Scientist: This site on a DsrE family protein from Halobacteriales is crowded with aspartates and glutamates, with a few hydrophobic side chains between them. How can a nanobody grip a surface so well suited to water?

The target is: MQVVFHHARREEAEHVLANVENLLGDDTVAVEDVAVVANADGVRTLTARSEHAIRVRTLREDDGVRFAACRNSLRSRDIEASALADGVETVPAGVGELARLQDDGYGYVKD

The starting nanobody is: QVQLVESGGGLVQAGGSLRLACIASGRHFSNRSMAWFRQAPGKEREFVAAIAGGDGTTYYGESVKGRFTISRDNAKNTVYLQMNRLKPEDTAVYFCAAAALNRRNLRLPEEYNFWGQGTQVTVSS

Backbone model:
């Protein structure tokens, strides 16, 4: 099973990350890949200064969760790619990445 | 972090059996692919067996197929290697390895992020 979490609303960061962790810990689901795609204000959760930065790093490094930030959303908020937490990827548009992943068979989970 | 501790190695006569165990600490053991590799002195690490996270699909190196069995106990965060009909060429240090998600080829050591310290298996003639 492949799952992509959409993270657009900064205030939902706790729920998105908890749901990722709940999915990874659910023995009833055979998980092969997990991605988190942030756009709009959700990109702020993926910065190095985010209160969630350590949690994002742990999910990325220990569990192999992929995090991607929308470049259009970063630009409109004057956030440099260098301000993202280590290992967070960028994509031209978050919705484009969501579309590609769903076309590749990822299940979509909104925030 | 994931930490892996192997046990069960030792000296055994050819034709004998051993059961290795690897206890994993850390998160999400049941979805984590696990493997055993081995390395004899002067040789490259060799793939022995892997068990996929989730569905539990197993994979074996050609030299051990039919003799070794990998299994896991998710309640104990433990992966096992049952080694039967041991031969002197099975003598090696056996390493437990764990992968993050999103791995393509469980036979390759590069696919594993976490490694144990190894346990010595010696098979005498």
């Amino acid at each position: 099973m492949q799952v992509v979490f959409h993270h657009a609303r900064r205030e939902e960061a706790e729920h998105v990350l908890a749901n990722v962790e709940n999915l990874l810990g659910d023995d009833t689901v055979a998980v092969e890949d997990v991605a988190v795609v942030a756009n709009a204000d959700g990109v702020r959760t993926l910065t190095a200064r985010s209160e969630h930065a350590i949690r994002v790093r742990t999910l990325r490094e220990d569990d192999g969760v992929r995090f991607a930030a929308c470049r259009n959303s970063l630009r409109s908020r004057d956030i440099e790619a260098s301000a993202l937490a280590d290992g967070v990827e960028t994509v031209p548009a978050g919705v484009g990445e969501l579309a590609r992943l769903q076309d590749d068979g990822y299940g979509y989970v909104k925030d | 972090q994931v930490q892996l501790v192997e046990s069960g190695g030792g000296l055994v006569q050819a034709g004998g059996s051993l059961r290795l165990a690897c206890i994993a600490s850390g998160r999400h053991f049941s979805n984590r692919s696990m493997a055993w590799f081995r390395q004899a002195p002067g040789k490259e690490r060799e793939f022995v067996a892997a068990i996929a996270g989730g569905d539990g699909t197993t994979y074996y190196g050609e030299s051990v197929k039919g003799r070794f069995t990998i299994s896991r106990d998710n309640a104990k965060n433990t992966v096992y290697l049952q080694m039967n009909r041991l031969k002197p060429e099975d003598t090696a240090v056996y390493f437990c390895a764990a992968a993050a998600l999103n791995r393509r080829n469980l036979r390759l050591p590069e696919e594993y992020n976490f490694w144990g310290q190894g346990t010595q298996v010696t098979v005498s003639s």

Colleague: All binding outcomes here are predicted from computed models of the complex, with nothing measured. Numbering is sequential along each chain, not by an antibody scheme.

Scientist: The first step makes two replacements in the binder, G54V in CDR2 and A100P in CDR3. The start has no reliable pose, so the old contacts are unknown. What happens?

Colleague: Predicted binding is greatly improved, and this becomes the current lead. V54 rests against target E32, and P100 against target D63. Both replacements restrict the backbone and may steady their loops, but neither can be credited alone.

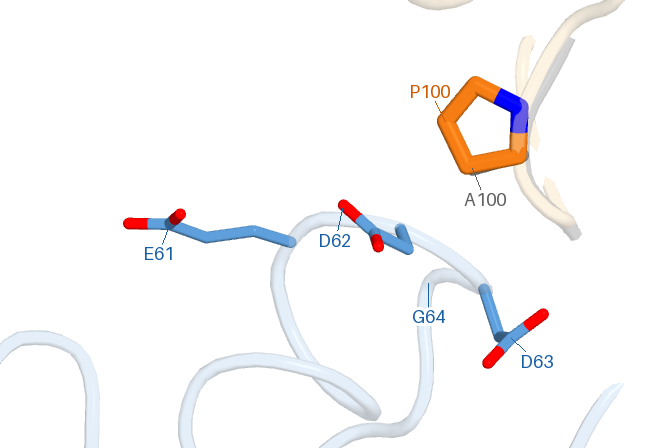
A100P beside target E61 to G64, with the old side chain gray, the new one orange and target residues blue. Dashes in these pictures mark polar contacts in a single prediction; the description keeps to bonds found in a majority of the models.

Scientist: Binder N102, in CDR3, touches and hydrogen-bonds to target D33. What about N102E?

Colleague: It is expected to hurt badly and is dropped. No dependable pose remains, plausibly because the new carboxylate repels D33 and its acidic neighbor.

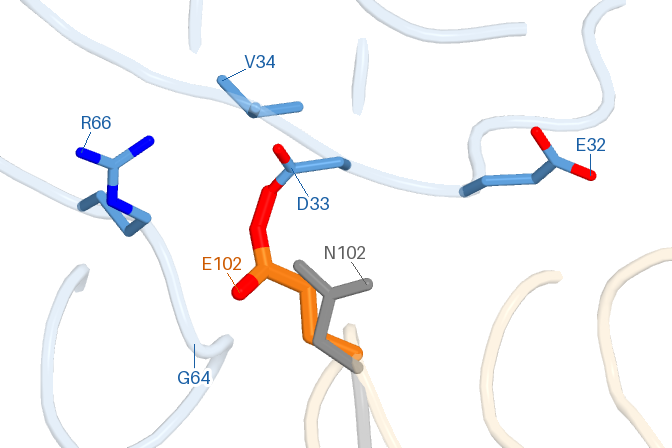
N102E near target E32, D33 and V34.

Scientist: In CDR1, R27 grazes target E21, while N31 touches target A30 and V31 and hydrogen-bonds to the V31 backbone. How do R27L and N31G fare together?

Colleague: Predicted binding is reduced, so the lead stands. L27 has no lasting contact and G31 only brushes V31, although binder H28 gains contacts with target L24 and V31. Glycine may loosen the loop, or the lost positive charge may matter.

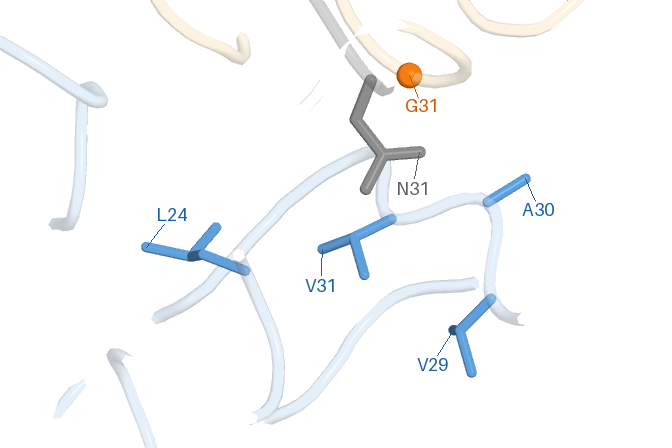
N31G near target L24, A30 and V31.

Scientist: S30 in CDR1 hydrogen-bonds to target D27, and F114 in CDR3 lies against target D62. What do S30N and F114Q do?

Colleague: That variant is expected to be a weaker binder and is set aside. N30 touches D27 and bonds to the target's D26 backbone, while Q114 hardly reaches D62. Lost aromatic packing is one possible cause.

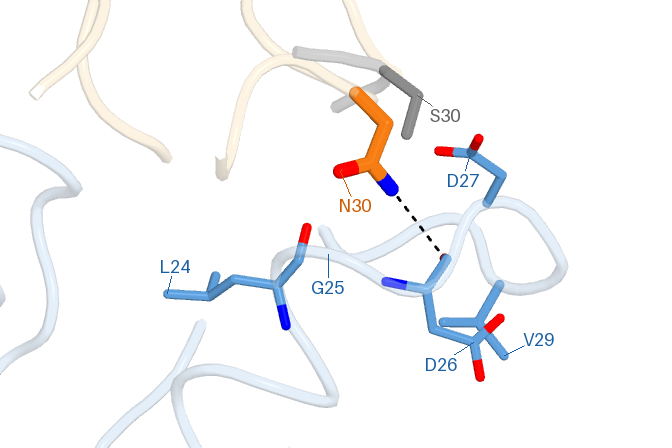
S30N near target G25, D26 and D27.

Scientist: N113 in CDR3 hydrogen-bonds to the backbone of target E61 and D62. Suppose N113S comes with F114A, removing the ring beside D62?

Colleague: The pair is expected to hurt and is not kept. S113 retains only the D62 bond, and A114 has no steady contact. Binder N102 loses its packing against target D33, while binder H28 gains target D27. A thinner grip around D62 may be responsible.

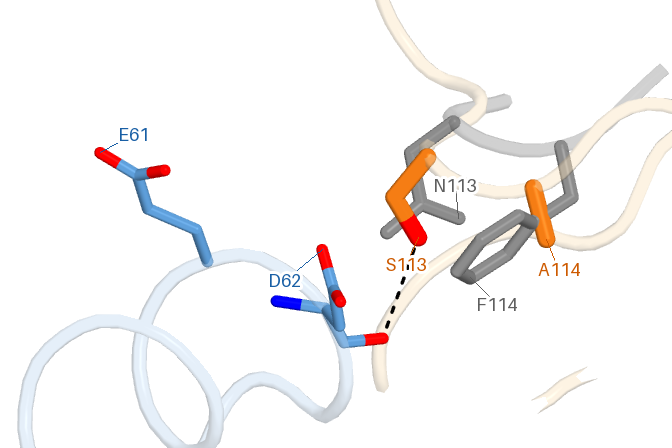
N113S and F114A beside target E61 and D62.

Scientist: Binder V54 sits against target E32. What comes of V54R?

Colleague: Predicted binding is about unchanged, and valine stays. Arginine keeps the packing and adds a salt bridge to E32, whose benefit may be offset by the cost of stripping water from both charges.

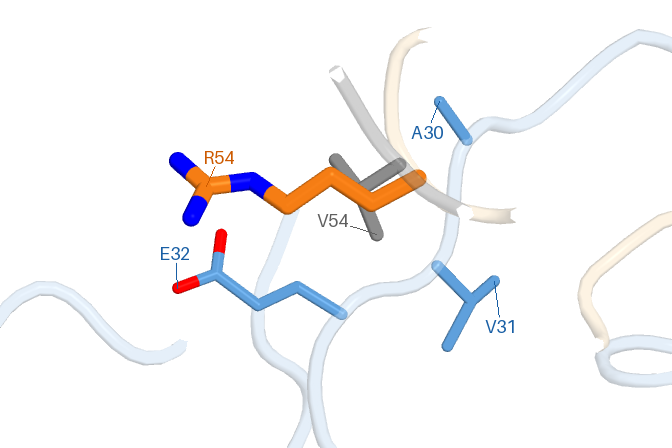
V54R near target A30, V31 and E32.

Scientist: And N31R, where the binder's asparagine contacts target A30 and V31?

Colleague: Little difference is expected, so the lead keeps N31. Arginine gives up those contacts for a hydrogen bond to the target's D27 backbone, apparently an even trade.

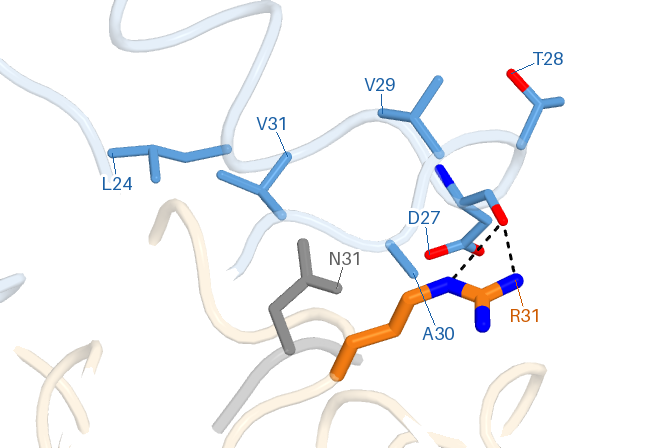
N31R near target D27, A30 and V31.

Scientist: H28 in CDR1 only skims target L24 and G25. What does H28Y do?

Colleague: It is expected to help and joins the current lead. Tyrosine lies against target L24, G25 and D63, suggesting that the larger ring fills space histidine leaves open. The backbone of binder Q1 also gains a hydrogen bond to target D62, and binder R27 meets target T58.

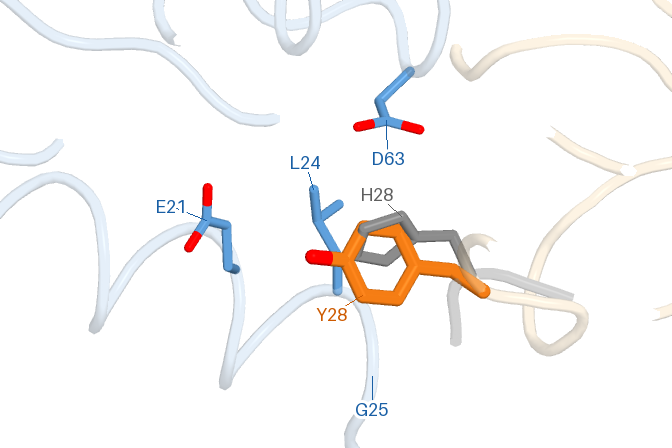
H28Y among target E21, L24, G25 and D63.

Scientist: In this lead, binder N102 still touches target D33. How does N102E fare here?

Colleague: Predicted binding is again sharply reduced, and N102 stays. The pose becomes uncertain in this background too, consistent with charge repulsion.

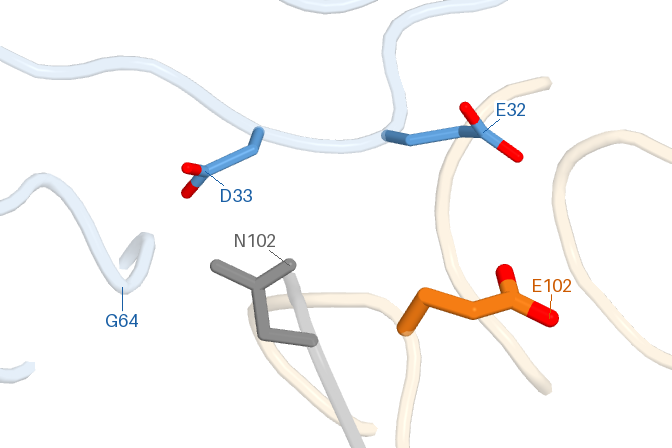
N102E laid onto the earlier design's pose, near target E32, D33 and G64.

Scientist: Binder Y28 covers target L24, G25 and D63, and binder P100 also touches D63. What about Y28Q with P100Y?

Colleague: This is expected to be a far weaker binder and is discarded. Without a trustworthy pose, contacts cannot explain it. Losing the ring at 28, or exchanging a compact, rigid proline for a bulky residue, could each contribute.

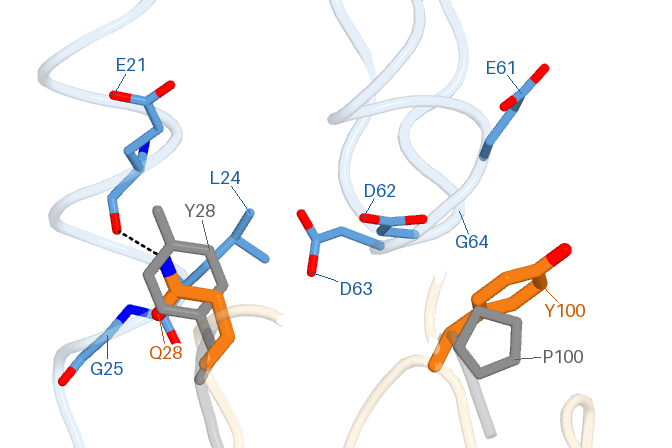
Y28Q and P100Y near target L24, G25 and D63.

Scientist: R32 in CDR1 forms a salt bridge with target D63 and hydrogen-bonds to the D62 backbone. Binder N113 bonds to the target backbone at E61 and D62. What follows from R32L with N113D?

Colleague: Predicted binding is roughly unchanged, and the lead stands. L32 just grazes D62, and D113 grazes E61. Binder R27 and N31 lose contacts too, but binder P100, L101 and N102 all engage target G64, which may compensate.

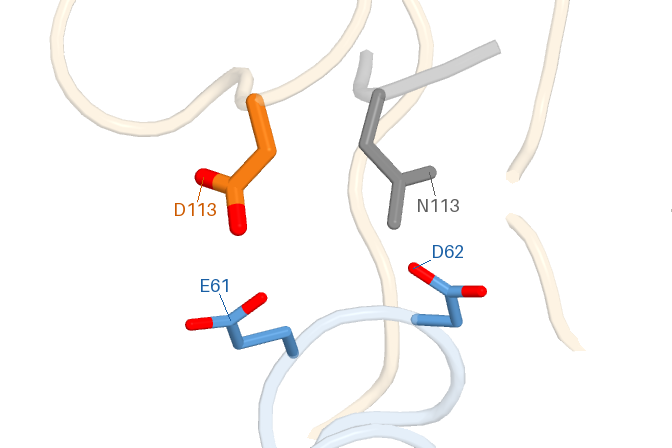
N113D beside target E61 and D62.

Scientist: R107 in CDR3 has no persistent target contact. And R107Y?

Colleague: It is expected to be about neutral and is not adopted. Tyrosine finds no steady partner either, so this position probably lies outside the interface.

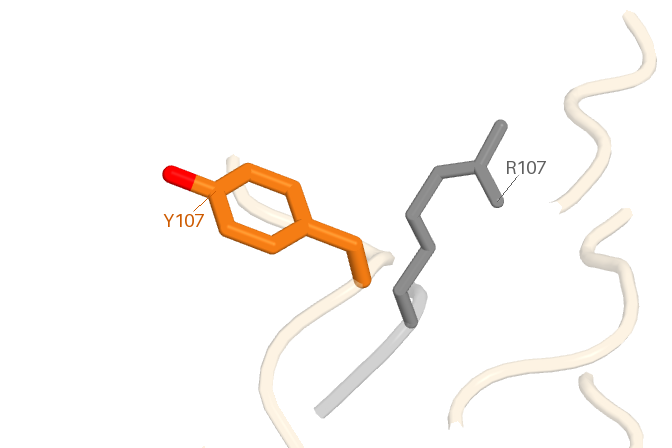
R107Y, with no target residue close enough to draw.

Scientist: Binder N31 now touches target V31 and bonds to its backbone. What happens with N31Y?

Colleague: The variant is expected to be a stronger binder and becomes the current lead. Y31 presses against target L24 and D63 and hydrogen-bonds to D63, while binder L101 gains target V31, D63 and G64. Tyrosine probably suits this mixed patch by offering a ring to the leucine and a hydroxyl to the carboxylate.

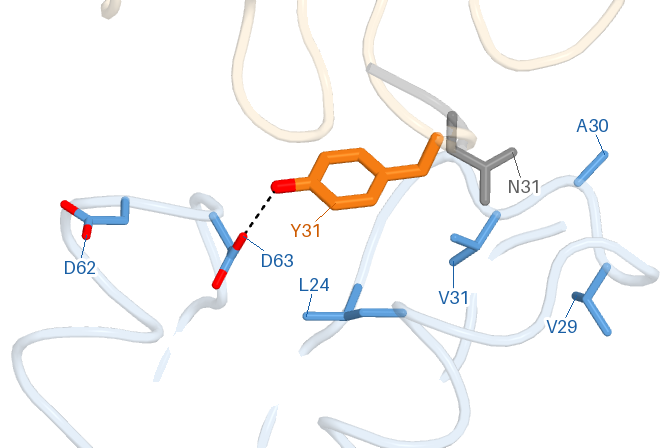
N31Y near target L24, V31 and D63.

Scientist: Binder R32 holds target D63 by a salt bridge and the D62 backbone by a hydrogen bond. What about R32K?

Colleague: It is expected to hurt, so arginine remains. Lysine keeps the salt bridge but loses the backbone bond, suggesting that arginine's branched head does both jobs. The earlier leucine variant loses both, but gains contacts elsewhere that lysine does not.

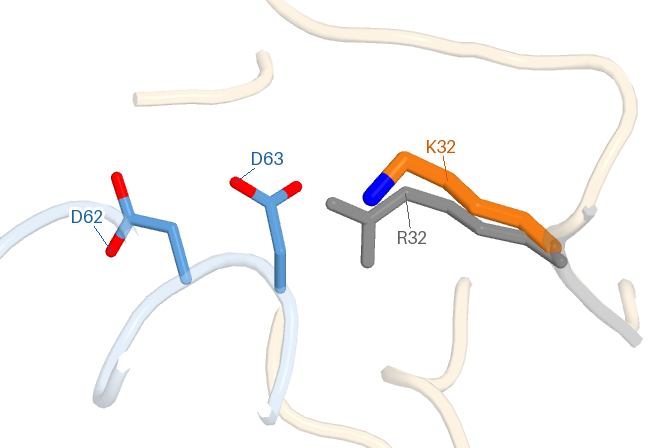
R32K beside target D62 and D63.

Scientist: Binder Y28 now lies against target E21, L24 and G25, and binder N113 still bonds to the target's E61 and D62 backbone. How does a step with Y28R and N113W go?

Colleague: Predicted binding is improved, and both enter the current lead. R28 contacts target E21, L24 and D63 and forms a salt bridge with D63. Binder R27 loses its own bridge there, along with contacts to target T58 and D62. W113 covers target E61 and G64, binder S30 adds packing against target D27, and binder L101 reaches target D33 and V65. The broader packing may explain the gain, but the two replacements cannot be separated.

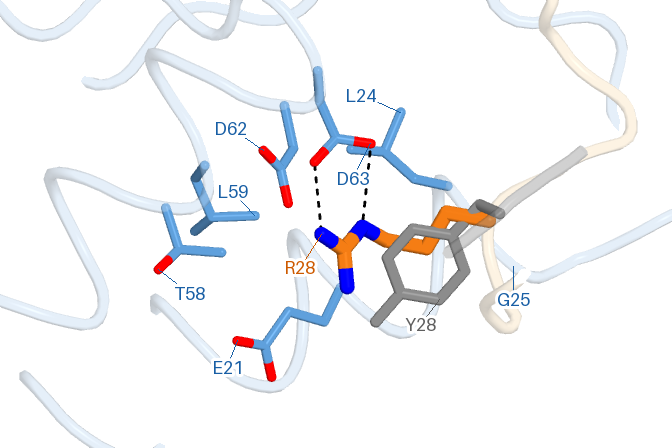
Y28R among target E21, L24, G25 and D63.

Scientist: Binder S30 touches and hydrogen-bonds to target D27. What does S30Y bring?

Colleague: Predicted binding is reduced, and serine stays. Tyrosine spreads over target L24 to D27 and bonds to the backbone of target L23, L24 and D26, while binder R28 loses target E21. These mostly richer contacts do not explain the decline, though the bulk may displace the loop.

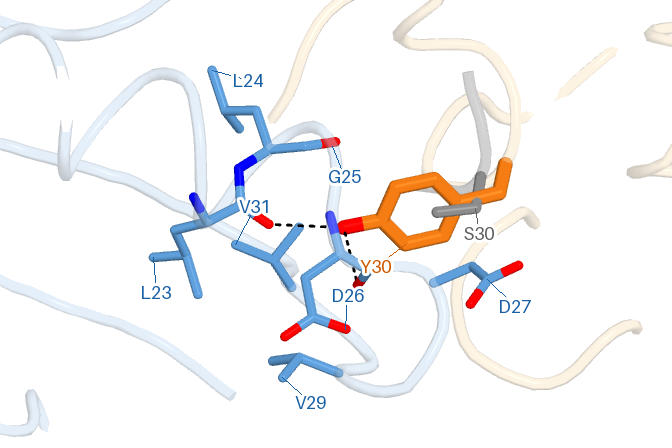
S30Y beside target L23 to D27.

Scientist: Binder R32 has the same links to target D62 and D63 in this lead. How does R32K fare now?

Colleague: Here it is expected to hurt severely and is rejected. Again only the salt bridge survives, and binder R28 also loses target E21, so the disturbance may spread along CDR1.

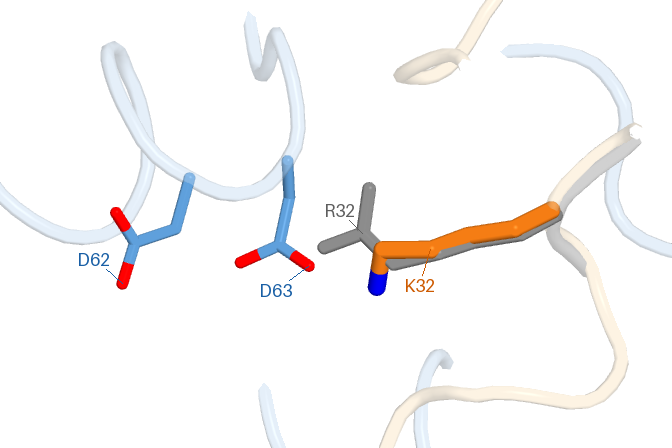
R32K near target D62 and D63.

Scientist: Binder N102 touches target D33 and shares a backbone hydrogen bond with target E32, while binder W113 covers target E61 and G64. What about N102Y with W113Y?

Colleague: That is expected to be a much weaker binder, so neither is kept. No reliable pose is available to explain it. Crowding at 102 and a smaller ring at 113 are both possible causes.

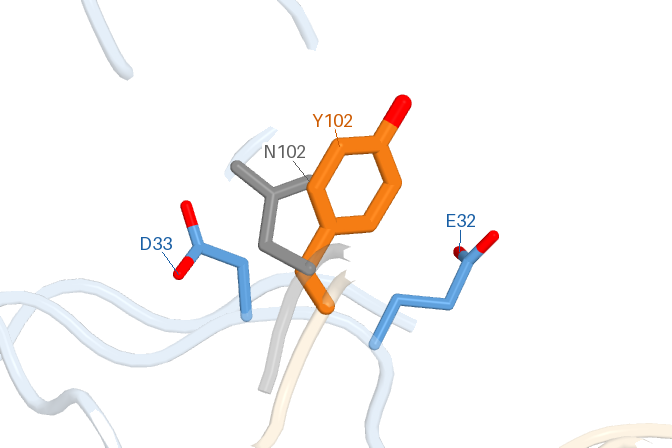
N102Y laid onto the earlier design's pose, beside target E32 and D33.

Scientist: Which design is best overall?

Colleague: The current lead, carrying H28R, N31Y, G54V, A100P and N113W. It is expected to be a far stronger binder than the start, with a confidently modelled interface.

Its sequence is: QVQLVESGGGLVQAGGSLRLACIASGRRFSYRSMAWFRQAPGKEREFVAAIAGVDGTTYYGESVKGRFTISRDNAKNTVYLQMNRLKPEDTAVYFCAAAPLNRRNLRLPEEYWFWGQGTQVTVSS

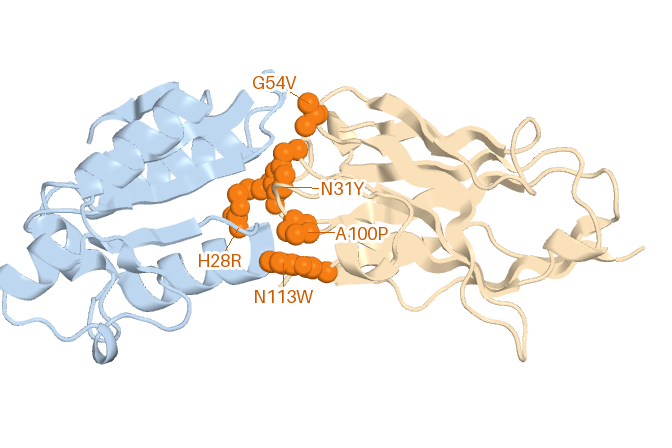
The final complex, with the target pale blue, the binder pale orange and side chains that differ from the start as orange spheres.

Scientist: So what does this target want from a binder?

Colleague: The predictions favor surrounding target D63 with side chains that do several jobs. Binder R28 and Y31 combine polar bonds to it with packing against target L24, while R32 bridges to it and bonds to the neighboring backbone. Binder L101 bonds to the D63 backbone and nestles among target L24, V31, V34 and V65.

Around that center, they favor aromatic W113 and F114 over target E61, D62 and G64, a small polar S30 at target D27, and a neutral N102 beside target E32 and D33. Framework Q1 and V2 also touch D62, and V54 and P100 are supported as a pair.

They argue against glutamate at binder position 102, lysine at 32 and tyrosine at 30, and, less directly, against removing the ring at 114. Even on this acidic surface, an added positive charge or extra contacts alone need not improve predicted binding.